The target is large ribosomal subunit protein uL18 from Spirochaetota.

Target sequence: MDKKKEKLFRRKSKIRSKISGSAEKPRLTVYKSQRYIYAQIINDQDGKTICSAYTGELVSADEKKNTKSFKNIDYAVKLGKLIADKALKNNIQNIVFDRNGKIYHGRIKSLAEAARQNGLKF

Starting nanobody, numbered sequentially along the chain: EVQLLESGGGLVQAGDSLRLSCAASGRSPELYVTGWFRQAPGKEREFVAAIYLVFGNTYYADSVKGRFTISRDNAKNTVYLQMNSLKPEDTAIYYCAAVVDLAQVYVRRPESYAYWGQGTQVTVSS

Modelled complex:
């Protein structure tokens, strides 16, 4: 195992009692790939994805062809609004936010604040 | 379009360990979840473990919690099931399966999985 990945895993285990989502208060989690940001709202009790979104949904096929990535702060804000809209359409307003051991700033913070402004409580 | 191949099964004694592999190949849509199910003779197929490939979160059947660990190597398109402290009750054909659509996924339900491997036999003698 990569020493960097091993170190992150140990930090996650040490810092928190497990962040877990329920049906009443599911977990919003965020993943940043090389090209996109992904968001998922999940009930961990059942392993059920309630809704999900990624920044690729915000752009046309032409934009995907001409742009290397869609993961800056502006896209993080738009994704926060999108995942919140999808959550509300699924009758989910209360969530627990899981930053996956990342520091709460930058793109993660912008996504979370946009989701709050767009109706999610956490 | 997606082909899943399990490997690593075999005959072992109670208390032994095995590691199963599930390799994904072919012209695939993006895979979002890989799950392991098992079926013992005369029984219905049951959920064992699952991993969300992008997010990394894992889920286990109560009967295997603490003994089995699911993990991934995305560079190899392979998911592993490490099975420790094996019991005769773990004897079954083990199937890996894949989800290609995150909408309304229930990882514990076979109906969420679009692609299935052929299975690999695990036999645990006392």
């Amino acid at each position: 195992m990569d020493k960097k990945k091993e170190k992150l895993f140990r930090r996650k285990s040490k810092i928190r009692s497990k962040i877990s989502g329920s049906a009443e208060k599911p977990r919003l989690t965020v993943y940043k790939s090389q090209r996109y940001i992904y968001a998922q709202i999940i009930n961990d009790q059942d392993g059920k994805t309630i809704c999900s979104a990624y920044t690729g949904e915000l752009v046309s096929a032409d934009e995907k062809k001409n742009t290397k990535s869609f993961k800056n702060i502006d896209y993080a804000v738009k994704l926060g609004k999108l995942i919140a809209d999808k959550a509300l359409k699924n009758n989910i307003q209360n969530i627990v936010f899981d930053r996956n051991g990342k520091i709460y700033h930058g793109r993660i913070k912008s996504l979370a604040e946009a989701a709050r402004q767009n109706g999610l409580k956490f | 379009e997606v082909q899943l191949l399990e490997s690593g099964g075999g005959l072992v004694q109670a208390g032994d360990s095995l590691r199963l592999s599930c390799a994904a190949s072919g012209r695939s849509p993006e895979l979002y979840v890989t799950g392991w199910f098992r079926q013992a003779p005369g029984k219905e197929r049951e959920f064992v473990a699952a991993i969300y490939l992008v997010f990394g979160n894992t889920y286990y059947a109560d009967s295997v919690k603490g003994r089995f660990t699911i993990s991934r190597d995305n560079a190899k398109n392979t998911v592993y099931l490490q099975m420790n402290s094996l019991k005769p009750e773990d004897t079954a054909i083990y199937y890996c399966a894949a989800v290609v659509d995150l909408a309304q996924v229930y990882v514990r339900r076979p109906e969420s999985y679009a692609y299935w491997g052929q299975g690999t036999q695990v036999t645990v003698s006392s």

All structures are computed models of the nanobody with its target, and the binding outcomes are predictions drawn from them, not measurements.

Round 1 changes the binder's phenylalanine 55 to methionine and asparagine 57 to serine, both in CDR2, and the predicted effect is negative. In the starting design, Phe55 lies against target strand residues Thr29, Tyr31, Tyr38, Ala39 and Gln40, while Asn57 only grazes the target. The variant cannot be placed reliably. Loss of the aromatic ring is a plausible cause, but the two mutations are not separated. The starting design remains the baseline.

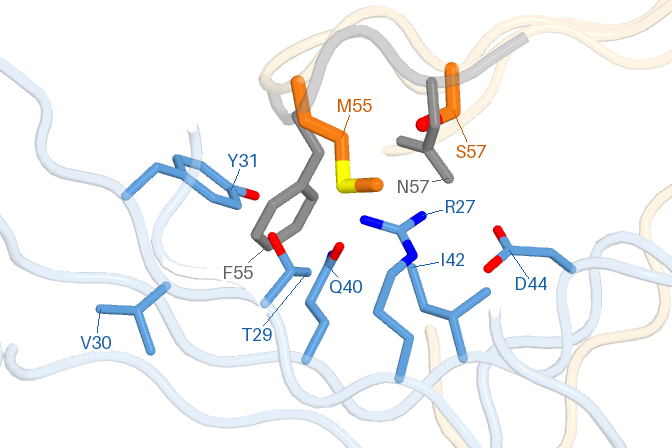
Phenylalanine 55 to methionine and asparagine 57 to serine, with old side chains in gray, new ones in orange and target residues, including Thr29, Tyr31 and Gln40, in blue. These views use one predicted model apiece and draw its polar contacts as dashes; the text follows the consensus of the predictions, so the two can differ.

Round 2 mutates tyrosine 59 to leucine in CDR2, with a strongly negative predicted effect. Binder Tyr59 rests against target Ile42, Asp44 and Gly47 and forms a hydrogen bond with Asp44, in a loop between strands. Leucine is hydrophobic but has neither the ring nor the hydroxyl, which may be why no dependable complex emerges.

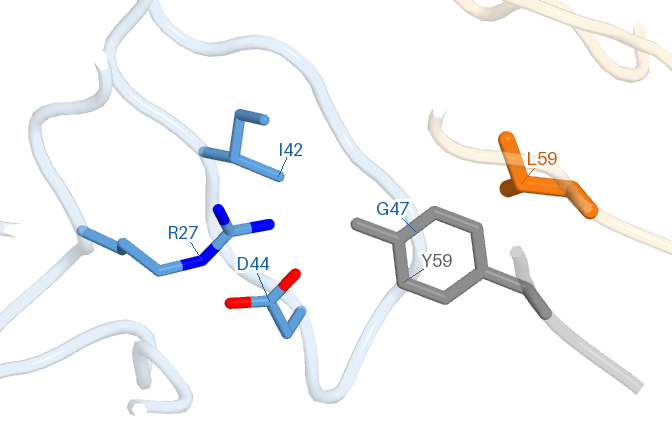
Tyrosine 59 to leucine, beside target Arg27, Ile42, Asp44 and Gly47.

In round 3, tyrosine 59 to arginine, the predicted effect is again strongly negative. Arginine could in principle pair with target Asp44, yet the binder's placement becomes uncertain. A complementary charge apparently does not replace a ring lying against target Ile42 and Gly47.

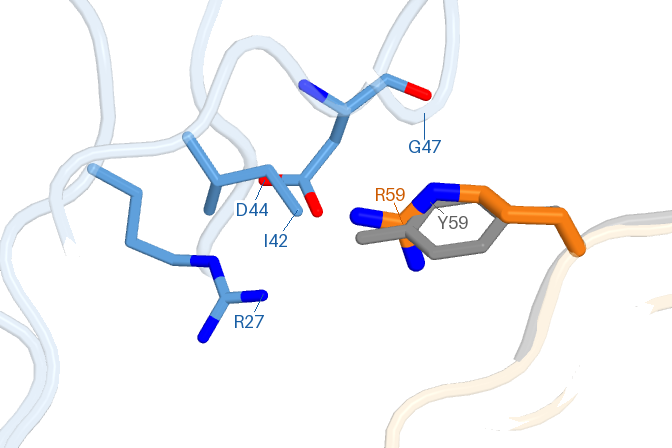
Tyrosine 59 to arginine, overlaid on the baseline pose near target Arg27, Ile42, Asp44 and Gly47.

Round 4 changes tyrosine 59 to lysine and has a large negative predicted effect. No reliable binding geometry is found. Like arginine, lysine is flexible and positively charged, and it probably lacks the shape to cover target Ile42 while bonding to Asp44. The baseline keeps Tyr59.

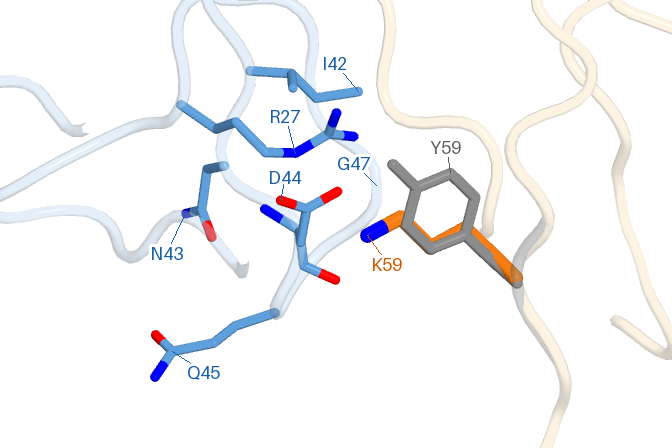
Tyrosine 59 to lysine, overlaid on the baseline pose near target Ile42, Asp44, Gln45 and Gly47.

Round 5 mutates tyrosine 106 to asparagine in CDR3, and the predicted effect is positive. Binder Tyr106 leans on target Asp46 and Lys48, whereas Asn106 only brushes these residues and Gly47. Meanwhile, binder Arg108 gains contact with target Asp46. A smaller polar side chain may suit this charged patch and leave room for the arginine to approach. The variant becomes the baseline.

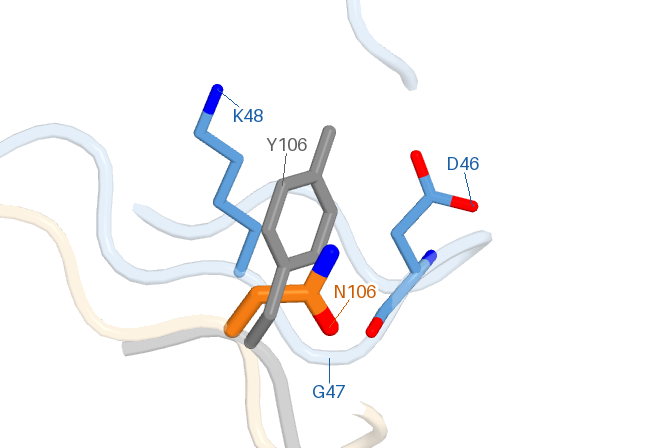
Tyrosine 106 to asparagine, beside target Asp46, Gly47 and Lys48.

Round 6 combines tyrosine 59 to tryptophan with leucine 102 to phenylalanine, for a strongly negative predicted effect. In the baseline, Tyr59 retains its hydrogen bond to target Asp44, and Leu102 in CDR3 makes only glancing contact with target Thr49 and Ser52. The variant has no trustworthy placement. Earlier results make the loss of Tyr59 a likely cause, although Phe102 may also contribute.

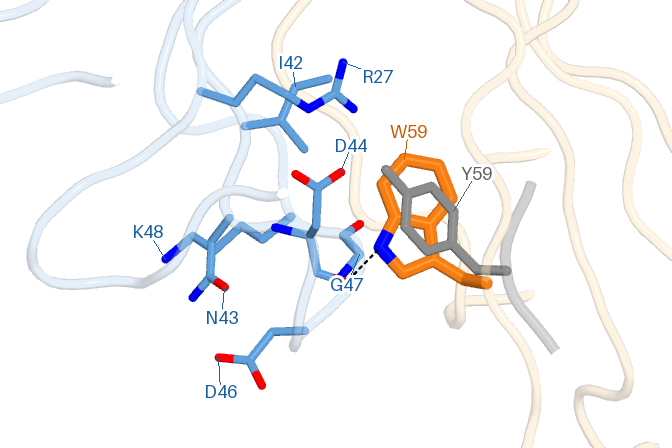
Tyrosine 59 to tryptophan, with target residues including Arg27, Ile42, Asp44 and Gly47.

For round 7, tyrosine 52 to lysine in CDR2, the predicted effect is strongly negative. Binder Tyr52 sits against target Gln40 and Ile42 and forms hydrogen bonds with Thr49 and the backbone of Gly47. With lysine, the complex is poorly defined. The site seems to need a rigid ring that both fills space and positions a hydroxyl.

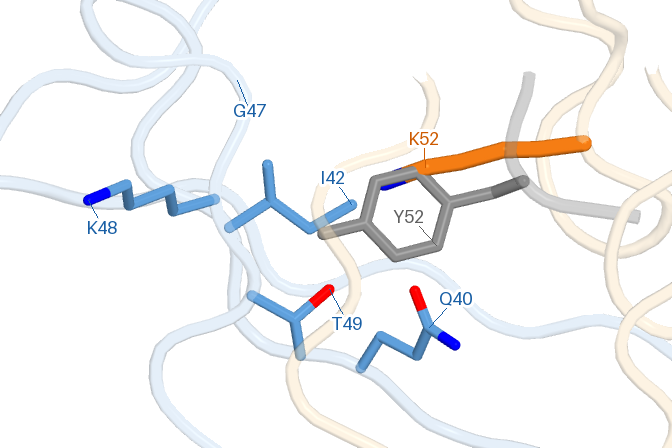
Tyrosine 52 to lysine, among target Gln40, Ile42, Gly47, Lys48 and Thr49.

Round 8 changes arginine 108 to tyrosine in CDR3, and the predicted effect is large and negative. Binder Arg108 contacts target Asp46 in the baseline, while the variant's contacts cannot be assigned with confidence. Removing a positive charge next to this acidic loop is a reasonable explanation.

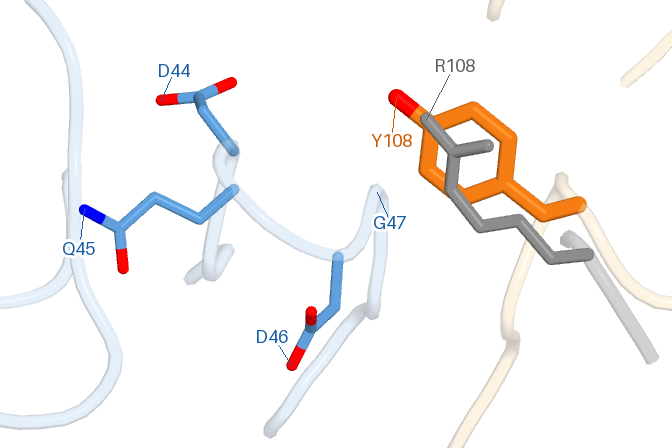
Arginine 108 to tyrosine, beside target Asp44, Gln45, Asp46 and Gly47.

Round 9 pairs phenylalanine 55 to leucine with valine 107 to asparagine, giving a strongly negative predicted effect. Binder Val107 in CDR3 touches target Gly47, and their backbones share a hydrogen bond. The variant finds no convincing orientation. Leucine may cover target Tyr31 and Tyr38 less well than phenylalanine, or asparagine may disturb the backbone pairing, and this round cannot distinguish the two.

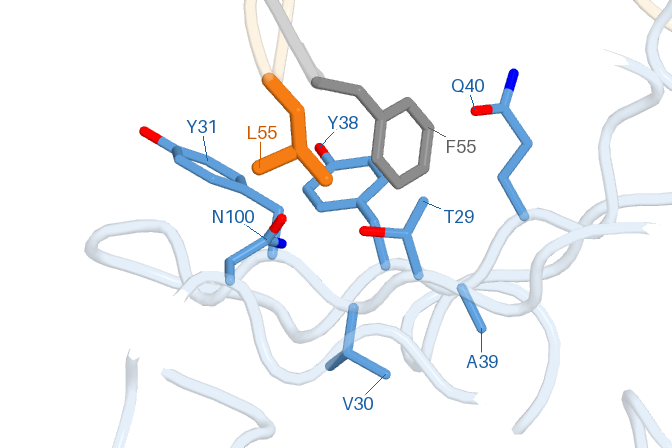
Phenylalanine 55 to leucine, overlaid on the baseline pose near target Thr29, Tyr31, Tyr38 and Gln40.

In round 10, leucine 102 to methionine has a positive predicted effect. Where Leu102 only skims target Thr49 and Ser52, Met102 forms a hydrogen bond to Ser52 through its own backbone. Binder Tyr32 also gains a hydrogen bond to target Gln40. Neither bond uses the methionine side chain, so its unbranched shape may help by letting the loops settle against the target strands. Met102 joins Asn106 in the baseline.

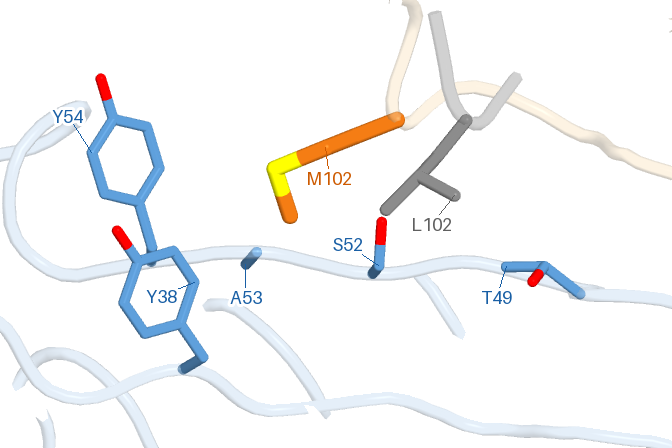
Leucine 102 to methionine, near target Tyr38, Thr49, Ser52, Ala53 and Tyr54.

Round 11 mutates tyrosine 32 to phenylalanine in CDR1, and the predicted effect is strongly negative. Binder Tyr32 forms hydrogen bonds with target Gln40 and Thr49. Phenylalanine lacks only the hydroxyl, yet the binder can no longer be positioned reliably, which suggests that these bonds are central to the modeled interface.

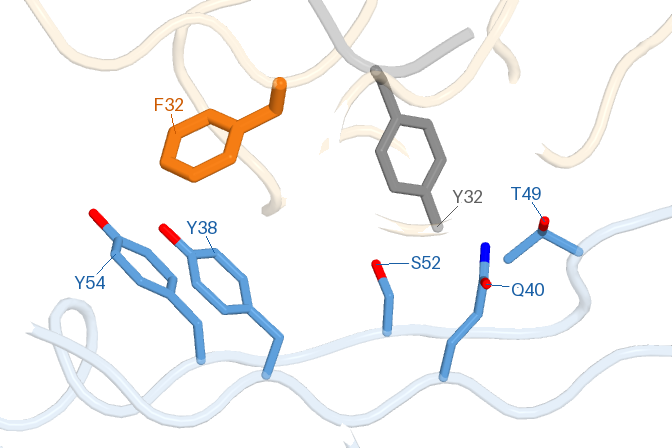
Tyrosine 32 to phenylalanine, with target residues including Tyr38, Gln40 and Thr49.

Round 12, tyrosine 59 to histidine, also has a strongly negative predicted effect. Histidine is aromatic and can form hydrogen bonds, but it yields no well-defined complex. It may be too short to reach target Asp44 while lying against Ile42 and Gly47. Together with the other replacements here, this points to a need for tyrosine's particular geometry.

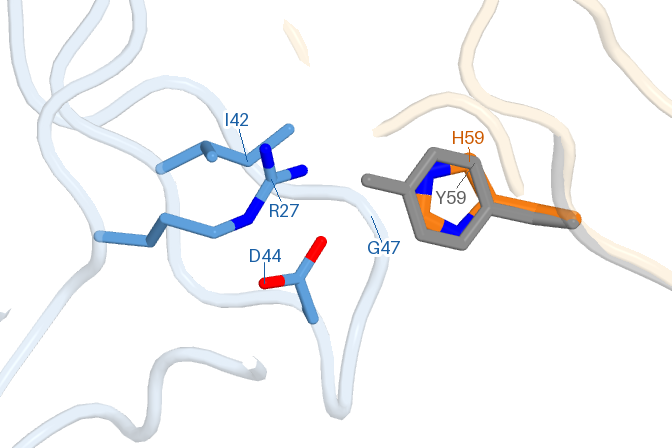
Tyrosine 59 to histidine, overlaid on the baseline pose near target Arg27, Ile42, Asp44 and Gly47.

Round 13 changes valine 54 to isoleucine in CDR2, with a positive predicted effect. Both side chains nestle against target Tyr31 and Tyr38, so no new partner explains the gain. Isoleucine keeps valine's branching and adds a carbon, which may fill the space against these rings more completely. Ile54 is carried into the baseline.

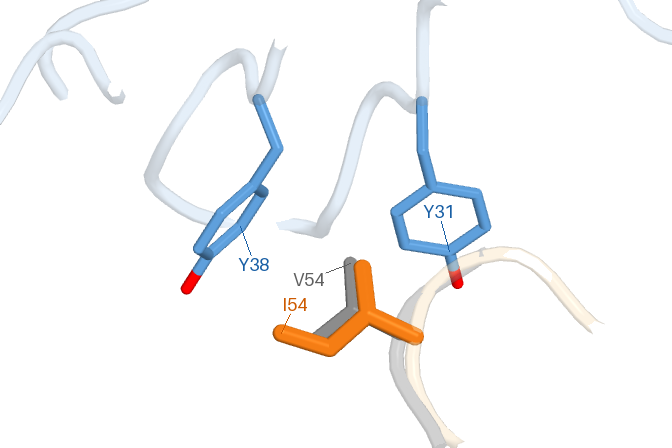
Valine 54 to isoleucine, beside target Tyr31 and Tyr38.

Round 14 introduces tyrosine 52 to threonine and asparagine 57 to proline, and the predicted effect is strongly negative. In the baseline, Tyr52 contacts target Gln40 and Ile42 and forms hydrogen bonds with Gly47 and Thr49, now including the Thr49 backbone. Binder Asn57 remains marginal. The variant's placement is unresolved. Threonine is probably too short to stand in for tyrosine, and proline could separately distort CDR2.

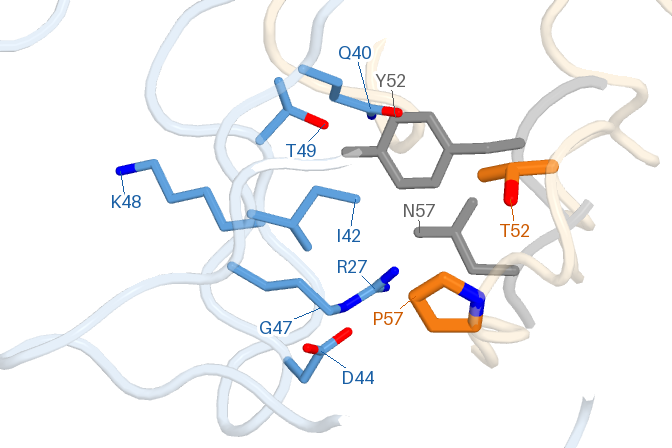
Tyrosine 52 to threonine and asparagine 57 to proline, near target Arg27, Gln40, Ile42, Gly47 and Thr49.

In round 15, phenylalanine 55 to alanine produces a large negative predicted effect. The mutation removes the ring that spans target Thr29, Tyr31, Tyr38, Ala39 and Gln40, and no credible arrangement remains. This isolates position 55 and supports a need for broad hydrophobic coverage, consistent with the paired mutations that placed methionine or leucine here.

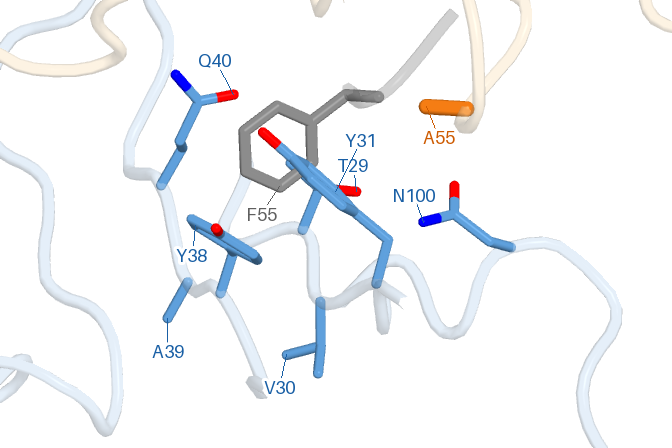
Phenylalanine 55 to alanine, facing target Thr29, Tyr31, Tyr38, Ala39 and Gln40.

Round 16 changes asparagine 57 to isoleucine and methionine 102 to isoleucine, and the predicted effect is strongly negative. In the current baseline, Met102 lies across target Tyr38, Ser52, Ala53 and Tyr54. Ile102 keeps these contacts except Ala53, and binder Gln104 loses its hydrogen bond to Asn90 in a target helix. Ile57 presses against target Arg27, which Asn57 only grazes. Branching at 102 may shift CDR3, and a nonpolar residue at 57 may suit its polar surroundings poorly, but neither effect is isolated. The baseline is unchanged.

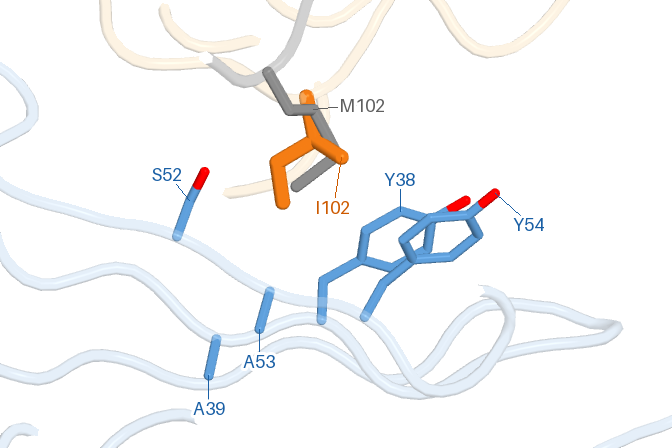
Methionine 102 to isoleucine, near target Tyr38, Ala39, Ser52, Ala53 and Tyr54.

Round 17 mutates aspartate 101 to glycine and alanine 114 to glycine, both in CDR3, and the predicted effect is positive. Neither position contacts the target consistently before or after, so direct contacts do not explain the result. Elsewhere, binder Tyr32 gains packing against target Thr49. Added backbone freedom or the removal of a charge might let the loops adjust. Both mutations enter the baseline, with their separate contributions unknown.

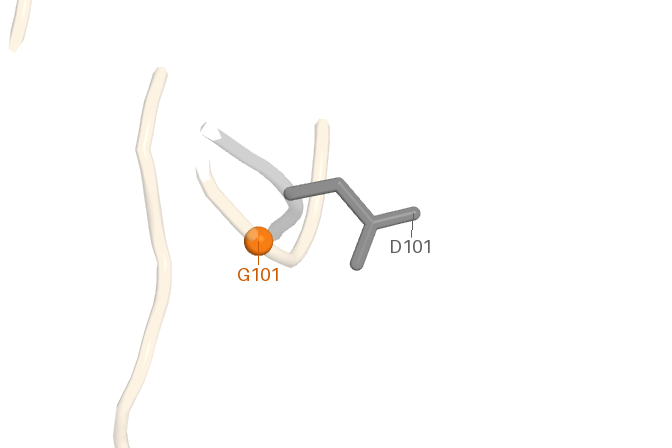
Aspartate 101 to glycine, with no target residue near enough to be shown.

The round 17 design is the best overall, and its predicted binding is far better than that of the starting nanobody. It carries Ile54, Gly101, Met102, Asn106 and Gly114, and its interface is modeled with confidence.

Final nanobody sequence: EVQLLESGGGLVQAGDSLRLSCAASGRSPELYVTGWFRQAPGKEREFVAAIYLIFGNTYYADSVKGRFTISRDNAKNTVYLQMNSLKPEDTAIYYCAAVVGMAQVNVRRPESYGYWGQGTQVTVSS

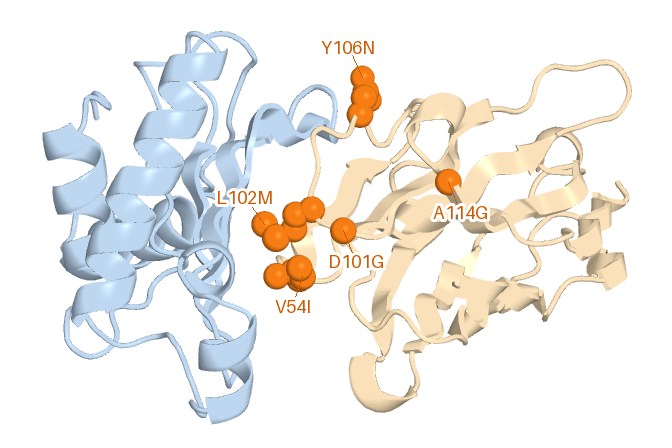
The whole final complex, with the target in pale blue, the binder in pale orange and side chains that differ from the start as orange spheres.

Against this target, the predictions favor a binder that covers the exposed strands with aromatic residues. Binder Tyr32 supplies hydrogen bonds to target Gln40 and Thr49, Tyr52 to target Gly47 and Thr49, and Tyr59 to target Asp44. The patch around target Tyr31 and Tyr38 favors the ring of Phe55 with isoleucine beside it at 54. In CDR3, the backbones of Val105 and Val107 pair with target Thr49 and Gly47, and Gln104 bonds to target Asn90 and the Ile50 backbone. Around them, the models prefer flexible, unbranched methionine at 102, small polar asparagine at 106 and positively charged arginine at 108, with glycines at 101 and 114 favored as a pair.

The predictions argue against replacing the binder's tyrosines at 32, 52 or 59, even with another aromatic residue at 32 or 59, and against shrinking Phe55 or exchanging Arg108 for tyrosine. Mutations at Asn57 and Val107 appear only in unfavorable pairs, so the case for keeping them is less direct. The predicted gains come from adjusting nearby positions while the aromatic core stays intact.